# Designing a minibinder for a Clostridioides flavodoxin family protein

The target is a flavodoxin family protein from Clostridioides.

Target sequence: MFIIKKNIVAITGSNNANSKTKKVTDKILDEFIKLNSGYEYKNILVGDFNIKYCIGCQKCFKNGFCEMDNFDNFTSIREDMKNADIIIFTSPVYVDNVSGIMKTFLDRLSYQCHILSFSGKLGFTLAVGDQGGTEKVNEHLDSMLKHLGVKVLSSYSFLNINDSIYEKTSLIAKDILKKTQENYGYSNYYLERLFKAYKVEYISEAYKNKISKHNEIKFWNQNWIKKTDSFQEFAIKKRSIDHDFTEK

Starting binder sequence: MSLKERLEVLADVMDESGGFDEGLKRLFFDAIIASFAKAYGPDDPRTQELREIRKKAYKQMVRDIRAAAARL

Modelled complex:
Amino acid sequence: MFIIKKNIVAITGSNNANSKTKKVTDKILDEFIKLNSGYEYKNILVGDFNIKYCIGCQKCFKNGFCEMDNFDNFTSIREDMKNADIIIFTSPVYVDNVSGIMKTFLDRLSYQCHILSFSGKLGFTLAVGDQGGTEKVNEHLDSMLKHLGVKVLSSYSFLNINDSIYEKTSLIAKDILKKTQENYGYSNYYLERLFKAYKVEYISEAYKNKISKHNEIKFWNQNWIKKTDSFQEFAIKKRSIDHDFTEK
Amino acid sequence: MSLKERLEVLADVMDESGGFDEGLKRLFFDAIIASFAKAYGPDDPRTQELREIRKKAYKQMVRDIRAAAARL
Repeated sequence: MFIIKKNIVAITGSNNANSKTKKVTDKILDEFIKLNSGYEYKNILVGDFNIKYCIGCQKCFKNGFCEMDNFDNFTSIREDMKNADIIIFTSPVYVDNVSGIMKTFLDRLSYQCHILSFSGKLGFTLAVGDQGGTEKVNEHLDSMLKHLGVKVLSSYSFLNINDSIYEKTSLIAKDILKKTQENYGYSNYYLERLFKAYKVEYISEAYKNKISKHNEIKFWNQNWIKKTDSFQEFAIKKRSIDHDFTEK
Repeated sequence: MSLKERLEVLADVMDESGGFDEGLKRLFFDAIIASFAKAYGPDDPRTQELREIRKKAYKQMVRDIRAAAARL
């Protein structure tokens, strides 16, 4: 009997392998997999991938891909996220916000939000700050994940002035375990409302003549989506469909 | 889903998101305005109100969408 491990993908908004955010994230996840050997993890430093800036052209909304994918390594990060069971967004606090490299990465995902591309996944956020500012960072990361269709179970702060990397990371790892074990399904109140809004508006008769011409309108007008009445059902079907397509 | 419910859901999602990009905002408003025009007529005050709401600043949009829904 083969044991298939579940995958955690952490996206760390740093370009430095020695970053405190990377070290804190790795320590949390090392502790987590000791508590649950059914998982493995990959911690992606965004800075290693030469991510080109979004230029705001909006072509990806219509075409279903970003042309910058031809000039950087963003596609490999997106594929890792697609194959993940848990996605974790992590960032240091830079000038009261996420790091610039994290923001660069997040901007490149905007069209994925319009089609809830990562539905059927669980999520967490982590902000690492000196004395504060982690709440706003976590709010931004949480907002991004849930608009990608991810069910965010918790958000965490690590404050360098107050937190021990040994004690705080162990507490966070145990909480991730608890939240994951207690979790049922892939939906919540906000995701149900978000799915309902997107489905109703994209399937509108107003867009009947644009279905073949616009990737997002085409996506939402697929029969399997039209026949889906909840985000929970959508997330389950999305996981099944993604598995079939990734088998090639 | 009723038109009232669509407005309520739209306002809640817009409020929670902190801001739709211009592409989503246009798509959603075009869709719901078309639905109001079909239900009430293109010149009905309720349909015209939605056209005016789409011109407003984001926070005012959310407030005015909720007010419009409450009147349905």

Every structure and every statement about binding here comes from computational prediction, and none from measurement.

## Trial 1: V13A

V13, in the binder's first helix, rests against target R193 and L194. Which direction does predicted binding move with V13A?

Sharply upward. Alanine only grazes target R193 and A197, while binder S17 gains a hydrogen bond to target H147 and binder F20 reaches target C113. A few contacts disappear, including the salt bridge from binder E16 to target K146. The branched valine may be too bulky here, with alanine letting the helix and the following loop settle more comfortably. This design becomes the reference, the best so far, on which the next mutations are made.

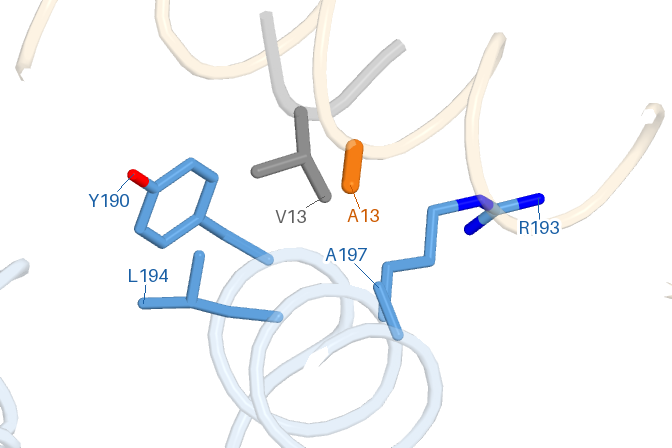
V13A beside target Y190, R193, L194 and A197, with the old side chain in gray, the new one in orange and target residues in blue. Throughout, dashed lines are the polar contacts of just the one model drawn; some don't hold up in repeat predictions, and the text doesn't count them.

## Trial 2: S35D and A57P

Binder S35 lies in the second helix and A57 in a loop, and neither touches the target consistently. How do S35D and A57P together affect predicted affinity?

It increases. D35 brushes target S204 and A206, and P57 stays out of contact. Elsewhere, binder K25 gains a hydrogen bond to target H147, and binder L24 and F28 meet target Y202 and Y207, respectively. The benefit may be an indirect adjustment of the second helix, and it cannot be assigned to either mutation. Both enter the reference.

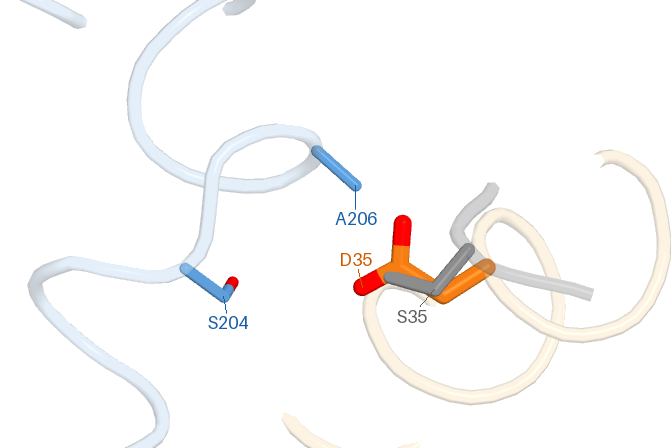
S35D near target S204 and A206.

## Trial 3: D35F

Binder D35 makes only glancing contact with target S204 and A206. After D35F, is the binder predicted to attach better than before?

No, much less well. Phenylalanine lies against target S204, E205 and A206, but binder L24 loses target Y202 and binder M1 loses target K196. A large hydrophobic ring probably suits this rather polar loop poorly, and accommodating it may disturb packing elsewhere. The reference keeps D35.

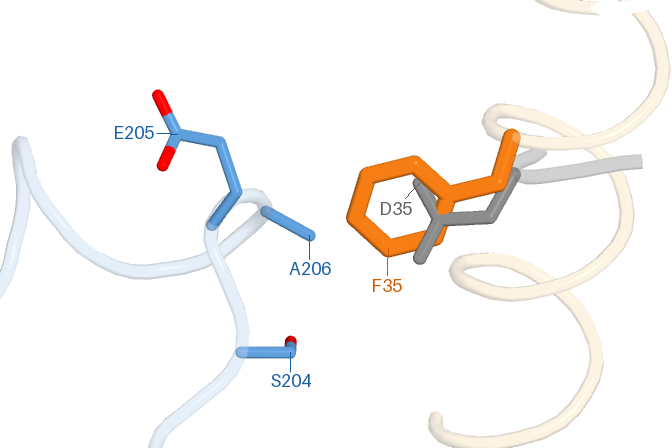
D35F with target S204, E205 and A206.

## Trial 4: R6F

R6, in the binder's first helix, leans on target V200 and forms a salt bridge with target E201. What consequence does R6F have for predicted binding?

It becomes much weaker. The model finds no reliable placement for the binder, so no new contacts can be described. Phenylalanine could in principle cover a valine, but it offers no charge to pair with E201, and that loss is a likely cause. The mutation is dropped.

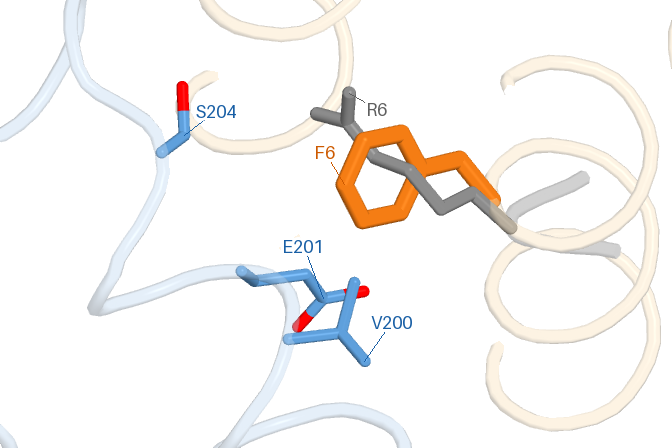
R6F near target V200, E201 and S204.

## Trial 5: R6E

The same binder arginine, with its contacts to target V200 and E201, now becomes glutamate. Which way does predicted binding move with R6E?

Steeply downward, again without a trustworthy binding position. Glutamate would put a negative charge beside target E201, turning attraction into repulsion. Together with R6F, this suggests that the site needs a positive partner, which neither a hydrophobic nor an acidic side chain supplies. R6 stays.

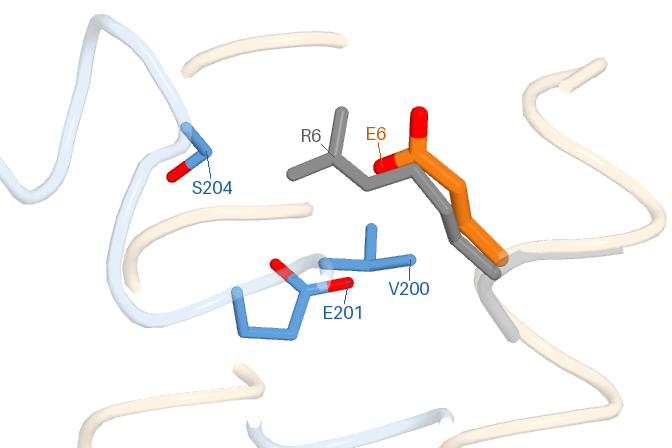
R6E, laid onto the earlier design's pose, near target V200, E201 and S204.

## Trial 6: F20D

F20, in the loop between the binder's first two helices, sits against target S143, M144 and H147. What is the effect of F20D on computed affinity?

It falls greatly. Aspartate makes no lasting contact, the binder shifts on the target, and binder S17 loses its hydrogen bonds to target H147 and Y190. The patch around M144 seems to need hydrophobic cover, which a short, charged side chain cannot give. The reference is unchanged.

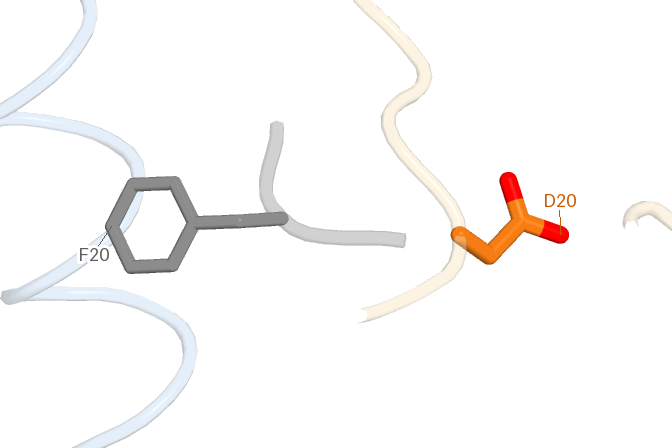
F20D, with the old binder laid onto the new pose and no target residue near enough to be drawn.

## Trial 7: A13S and L24A

Binder A13 lightly touches target Y190, R193, L194 and A197. L24, in the binder's second helix, nestles against target H114, Y198 and Y202. With A13S and L24A, does the modelled binder hold the target better?

No, less well. Serine keeps most of alanine's light contacts, whereas A24 loses Y198 and only skims H114 and Y202. Reduced packing against these rings is the more visible explanation, although a hydroxyl near target L194 could also carry a cost. The trial does not separate the two, and neither is kept.

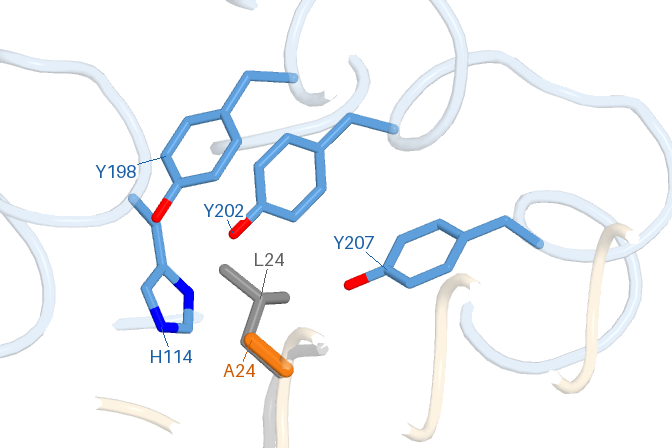
L24A among target H114, Y198, Y202 and Y207.

## Trial 8: L24E

Binder L24, still in contact with target H114, Y198 and Y202, is now changed on its own. What does L24E do to predicted binding?

It weakens it severely, and no dependable arrangement of the complex emerges. Glutamate is not far from leucine in size, so charge is the likely problem: burying a carboxylate among aromatic rings strips away its water with little in return. The reference retains leucine.

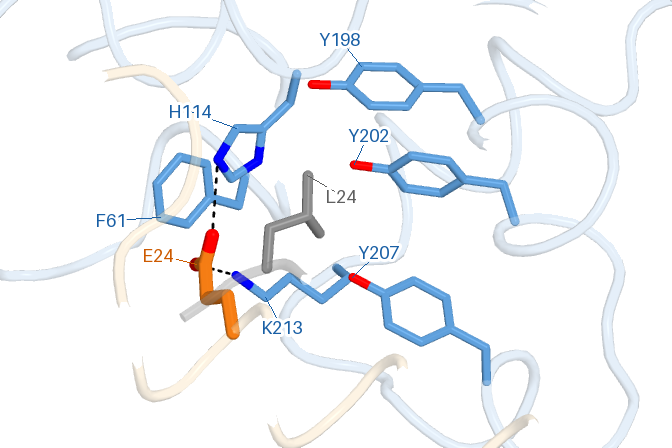
L24E with target F61, H114, Y198, Y202, Y207 and K213.

## Trial 9: A34E

A34, in the binder's second helix, just reaches target A206. Where does predicted binding go with A34E?

Essentially nowhere. Glutamate makes fuller contact with A206 but forms no salt bridge. This position probably lies at the rim of the interface, where a charged side chain can stay in water at little cost or benefit. The mutation is not carried forward.

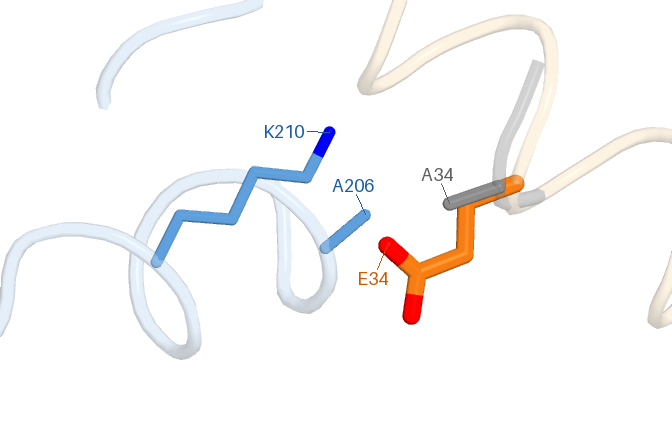
A34E near target A206 and K210.

## Trial 10: F20L and L27D

Binder F20 covers target S143, M144 and H147, while L27, in the second helix, makes only slight contact with target Y207. How does predicted affinity respond to F20L and L27D?

It rises. Leucine covers the same target residues as phenylalanine, and D27 lies more fully against Y207. The backbone of binder A13 gains a hydrogen bond to target Y190, although the bond from binder S17 to target H147 goes. Read alongside F20D, this suggests that position 20 needs hydrophobic bulk but can do without a ring. Which mutation brings the gain is unresolved, and both join the reference.

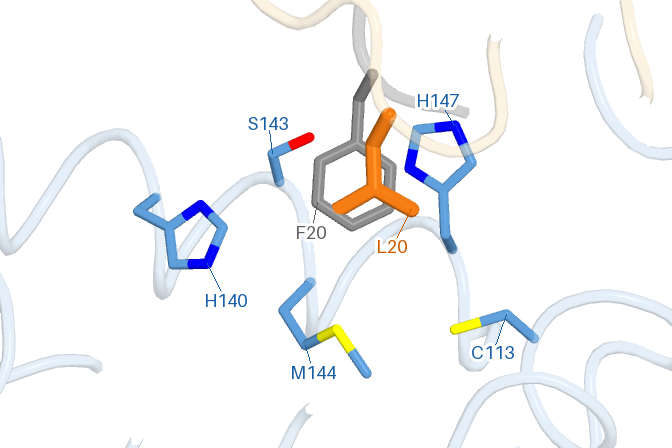
F20L with target C113, H140, S143, M144 and H147.

## Trial 11: D12L and D27V

D12, in the binder's first helix, forms a salt bridge with target R193 and a hydrogen bond to target Y189. Binder D27 rests on target Y207. Do D12L and D27V leave the binder better attached in the prediction?

No, far less well attached. L12 still touches R193 but can form neither polar bond, and binder V9 loses its contact with R193. V27 remains against Y207. Removing the charge partner of R193 is the likeliest cause, though a contribution from D27V cannot be excluded. Both aspartates stay.

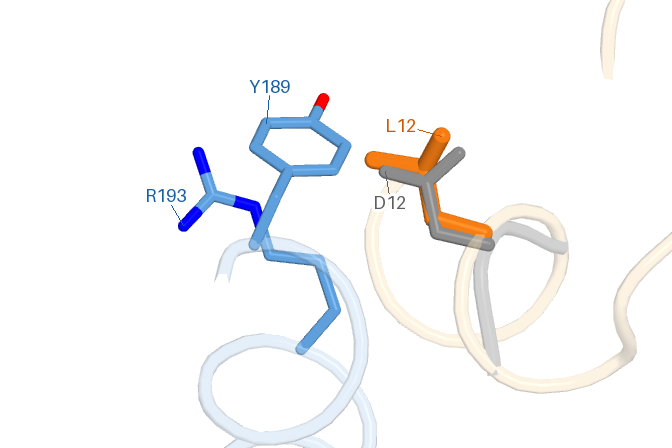
D12L beside target Y189 and R193.

## Trial 12: V9L

V9, in the binder's first helix, lies against target R193, K196 and A197. What follows from V9L for modelled binding?

It is about the same. Leucine meets the same residues, and the hydrogen bond from binder D12 to target Y189 disappears without an evident penalty. The methyl group of A197 and the hydrocarbon stems of R193 and K196 apparently accept either hydrophobic side chain. The reference keeps valine.

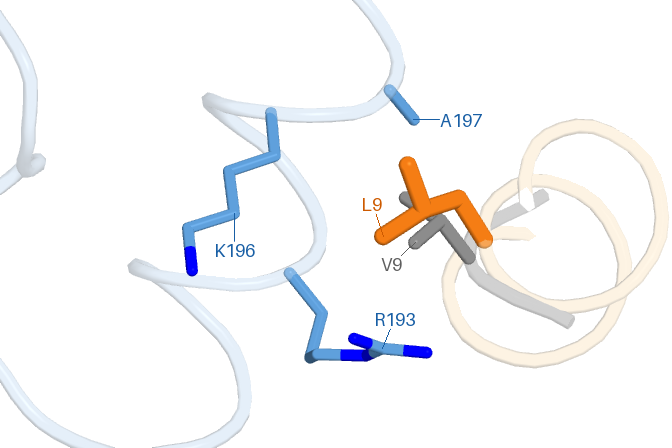
V9L against target R193, K196 and A197.

## Trial 13: A13R and K25Y

Binder A13 touches target L194 and makes a backbone hydrogen bond to target Y190. K25, in the binder's second helix, hydrogen bonds to target H147. In which direction do A13R and K25Y move predicted binding?

Downward, despite new contacts. R13 bonds to Y190 and spreads across target L194, A197 and Y198. Y25 keeps the bond to H147 and also engages Y198. Meanwhile, binder V9 loses target R193 and K196. The larger side chains may push the first helix out of its seat, which would agree with the advantage of alanine over valine at 13, but the cost cannot be pinned on one mutation. Neither is adopted.

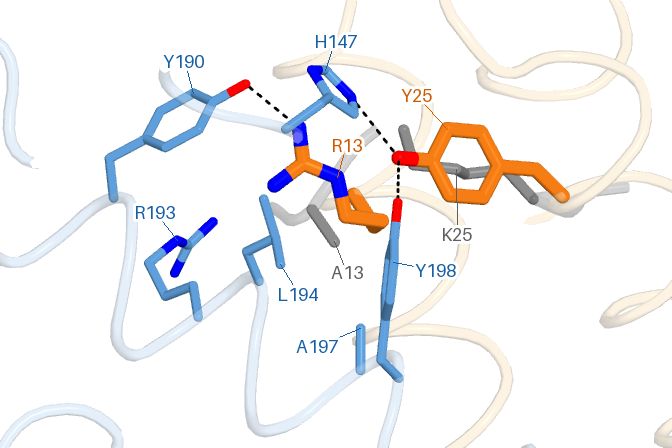
A13R and K25Y with target H147, Y190, R193, L194, A197 and Y198.

## Trial 14: V9A

Binder V9, which spans target R193, K196 and A197, is now shortened. What effect does V9A have on computed affinity?

It decreases. Alanine reaches only A197, and the hydrogen bonds from binder D12 to target Y189 and from binder A13 to target Y190 are lost. Since leucine is tolerated, position 9 seems to need at least valine's bulk to support this stretch of helix. V9 remains.

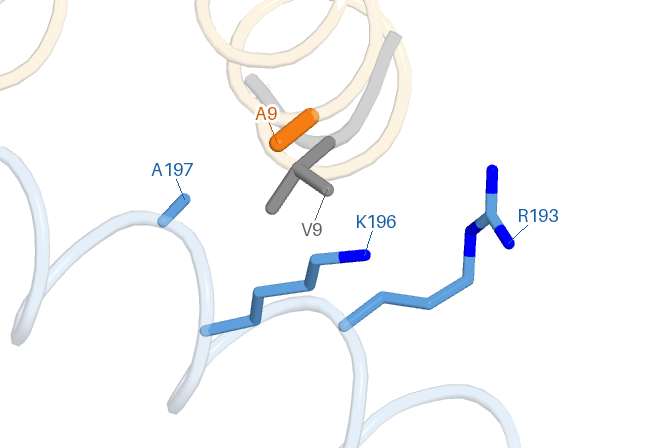
V9A near target R193, K196 and A197.

## Trial 15: E5D and I32V

E5, in the binder's first helix, forms a salt bridge with target K196, and I32, in the second, touches target E201. After E5D and I32V, is attachment predicted to be any better?

No, it is about as before. D5 loses steady contact with the target, and V32 only brushes E201. Unless the two effects cancel, these contacts contribute little, perhaps because they are exposed to water. The reference stays as it is.

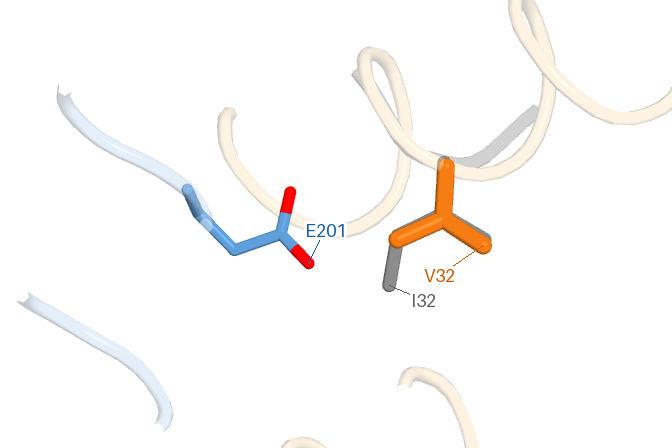
I32V beside target E201.

## Trial 16: L24Q and A31V

Binder L24 sits against target H114, Y198 and Y202. Farther along the second helix, A31 lightly contacts target E201, S204, A206 and Y207. What consequence do L24Q and A31V have for predicted binding?

It becomes much weaker. Glutamine keeps H114 but loses both tyrosines, valine presses more closely on alanine's neighbours, and the whole binder shifts. Another loss with leucine replaced supports a need for hydrophobic packing at 24, though crowding at 31 may also displace the helix. Both mutations are discarded.

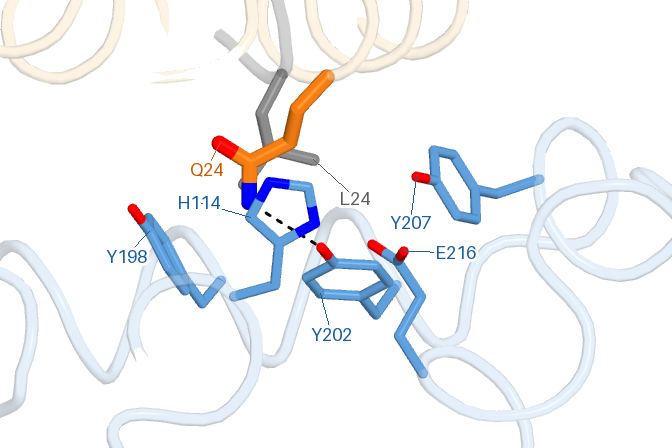
L24Q with target H114, Y198, Y202, Y207 and E216.

## Trial 17: R6K and D21Q

Binder R6 touches target V200 and pairs with target E201, while D21, in the binder's loop, hydrogen bonds to target H114. Which way does computed binding go with R6K and D21Q?

Far downward. Lysine keeps V200 but loses the salt bridge, despite its positive charge. Glutamine preserves the bond to H114 and adds contacts with target C113 and H147. Arginine's reach and broad charged tip may be what E201 requires, consistent with R6F and R6E, although D21Q could share the responsibility. The reference keeps R6 and D21.

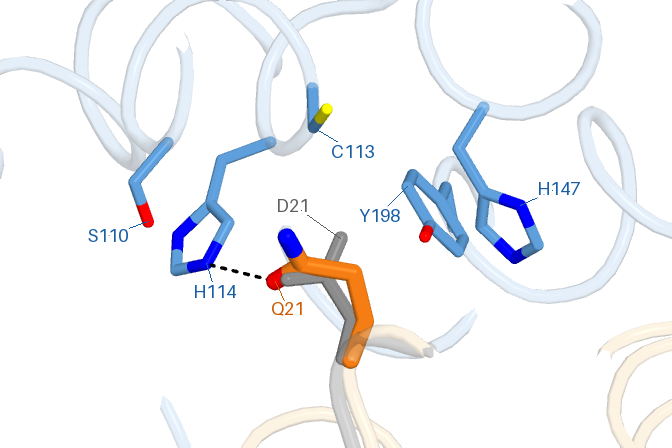
D21Q with target S110, C113, H114, H147 and Y198.

## Trial 18: L10I

L10, in the binder's first helix, has no consistent contact with the target. How does L10I affect predicted affinity?

It increases. Isoleucine just touches target A197. Binder E16 gains a hydrogen bond and packing with target S143, though it also approaches the like charge of target D142. The faint direct contact hardly explains the gain, which may come from a subtle repositioning of the helix and loop. I10 enters the reference.

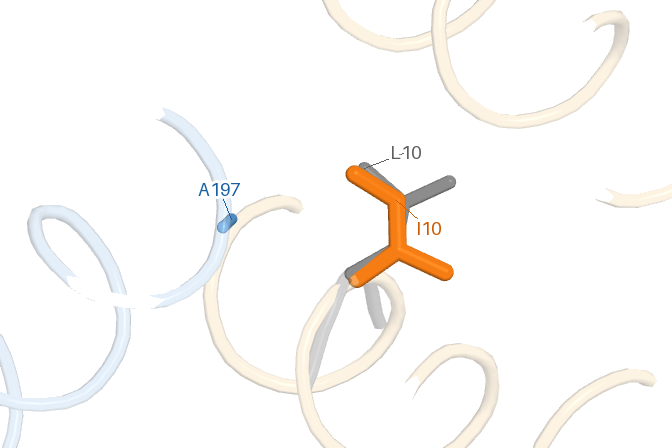
L10I near target A197.

## The resulting design

The best design overall carries L10I, V13A, F20L, L27D, S35D and A57P. It is predicted to bind far better than the starting binder, and its interface is modelled with confidence.

Final binder sequence: MSLKERLEVIADAMDESGGLDEGLKRDFFDAIIADFAKAYGPDDPRTQELREIRKKPYKQMVRDIRAAAARL

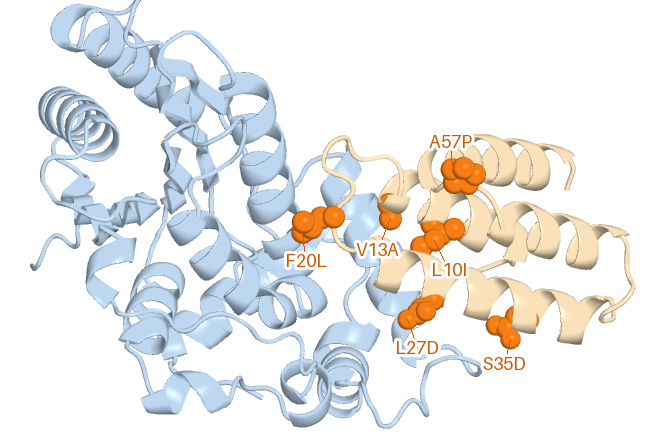
The whole final complex, with the target in pale blue, the binder in pale orange and side chains that differ from the start as orange spheres.

## What this target wants from a binder

Along the binder's first helix, the predictions favor arginine at 6 to pair with target E201 and, on less direct evidence, aspartate at 12 to pair with target R193. Position 9 needs a medium hydrophobic side chain, valine or leucine, over target R193, K196 and A197. Position 13 does best with a small alanine against target L194, and isoleucine is preferred to leucine at 10.

In the loop and second helix, the predictions favor hydrophobic side chains at 20, against target M144 and H147, and at 24, among target H114, Y198 and Y202. Leucine serves at both. Binder F28 lies against target Y198, Y202 and Y207, and binder K25 bonds to target H147, though neither is tested alone. Aspartates at 27 and 35 and proline at 57 arrive in favorable pairs of mutations, so their individual worth is uncertain. Positions 5, 32 and 34 tolerate the changes tried.

The predictions argue against replacing R6, placing an acid at 20 or 24, shrinking 9 to alanine, or adding bulk at 13 or 35. Extra contacts are a poor guide by themselves: several variants gain them while losing packing elsewhere, and are predicted to bind less well.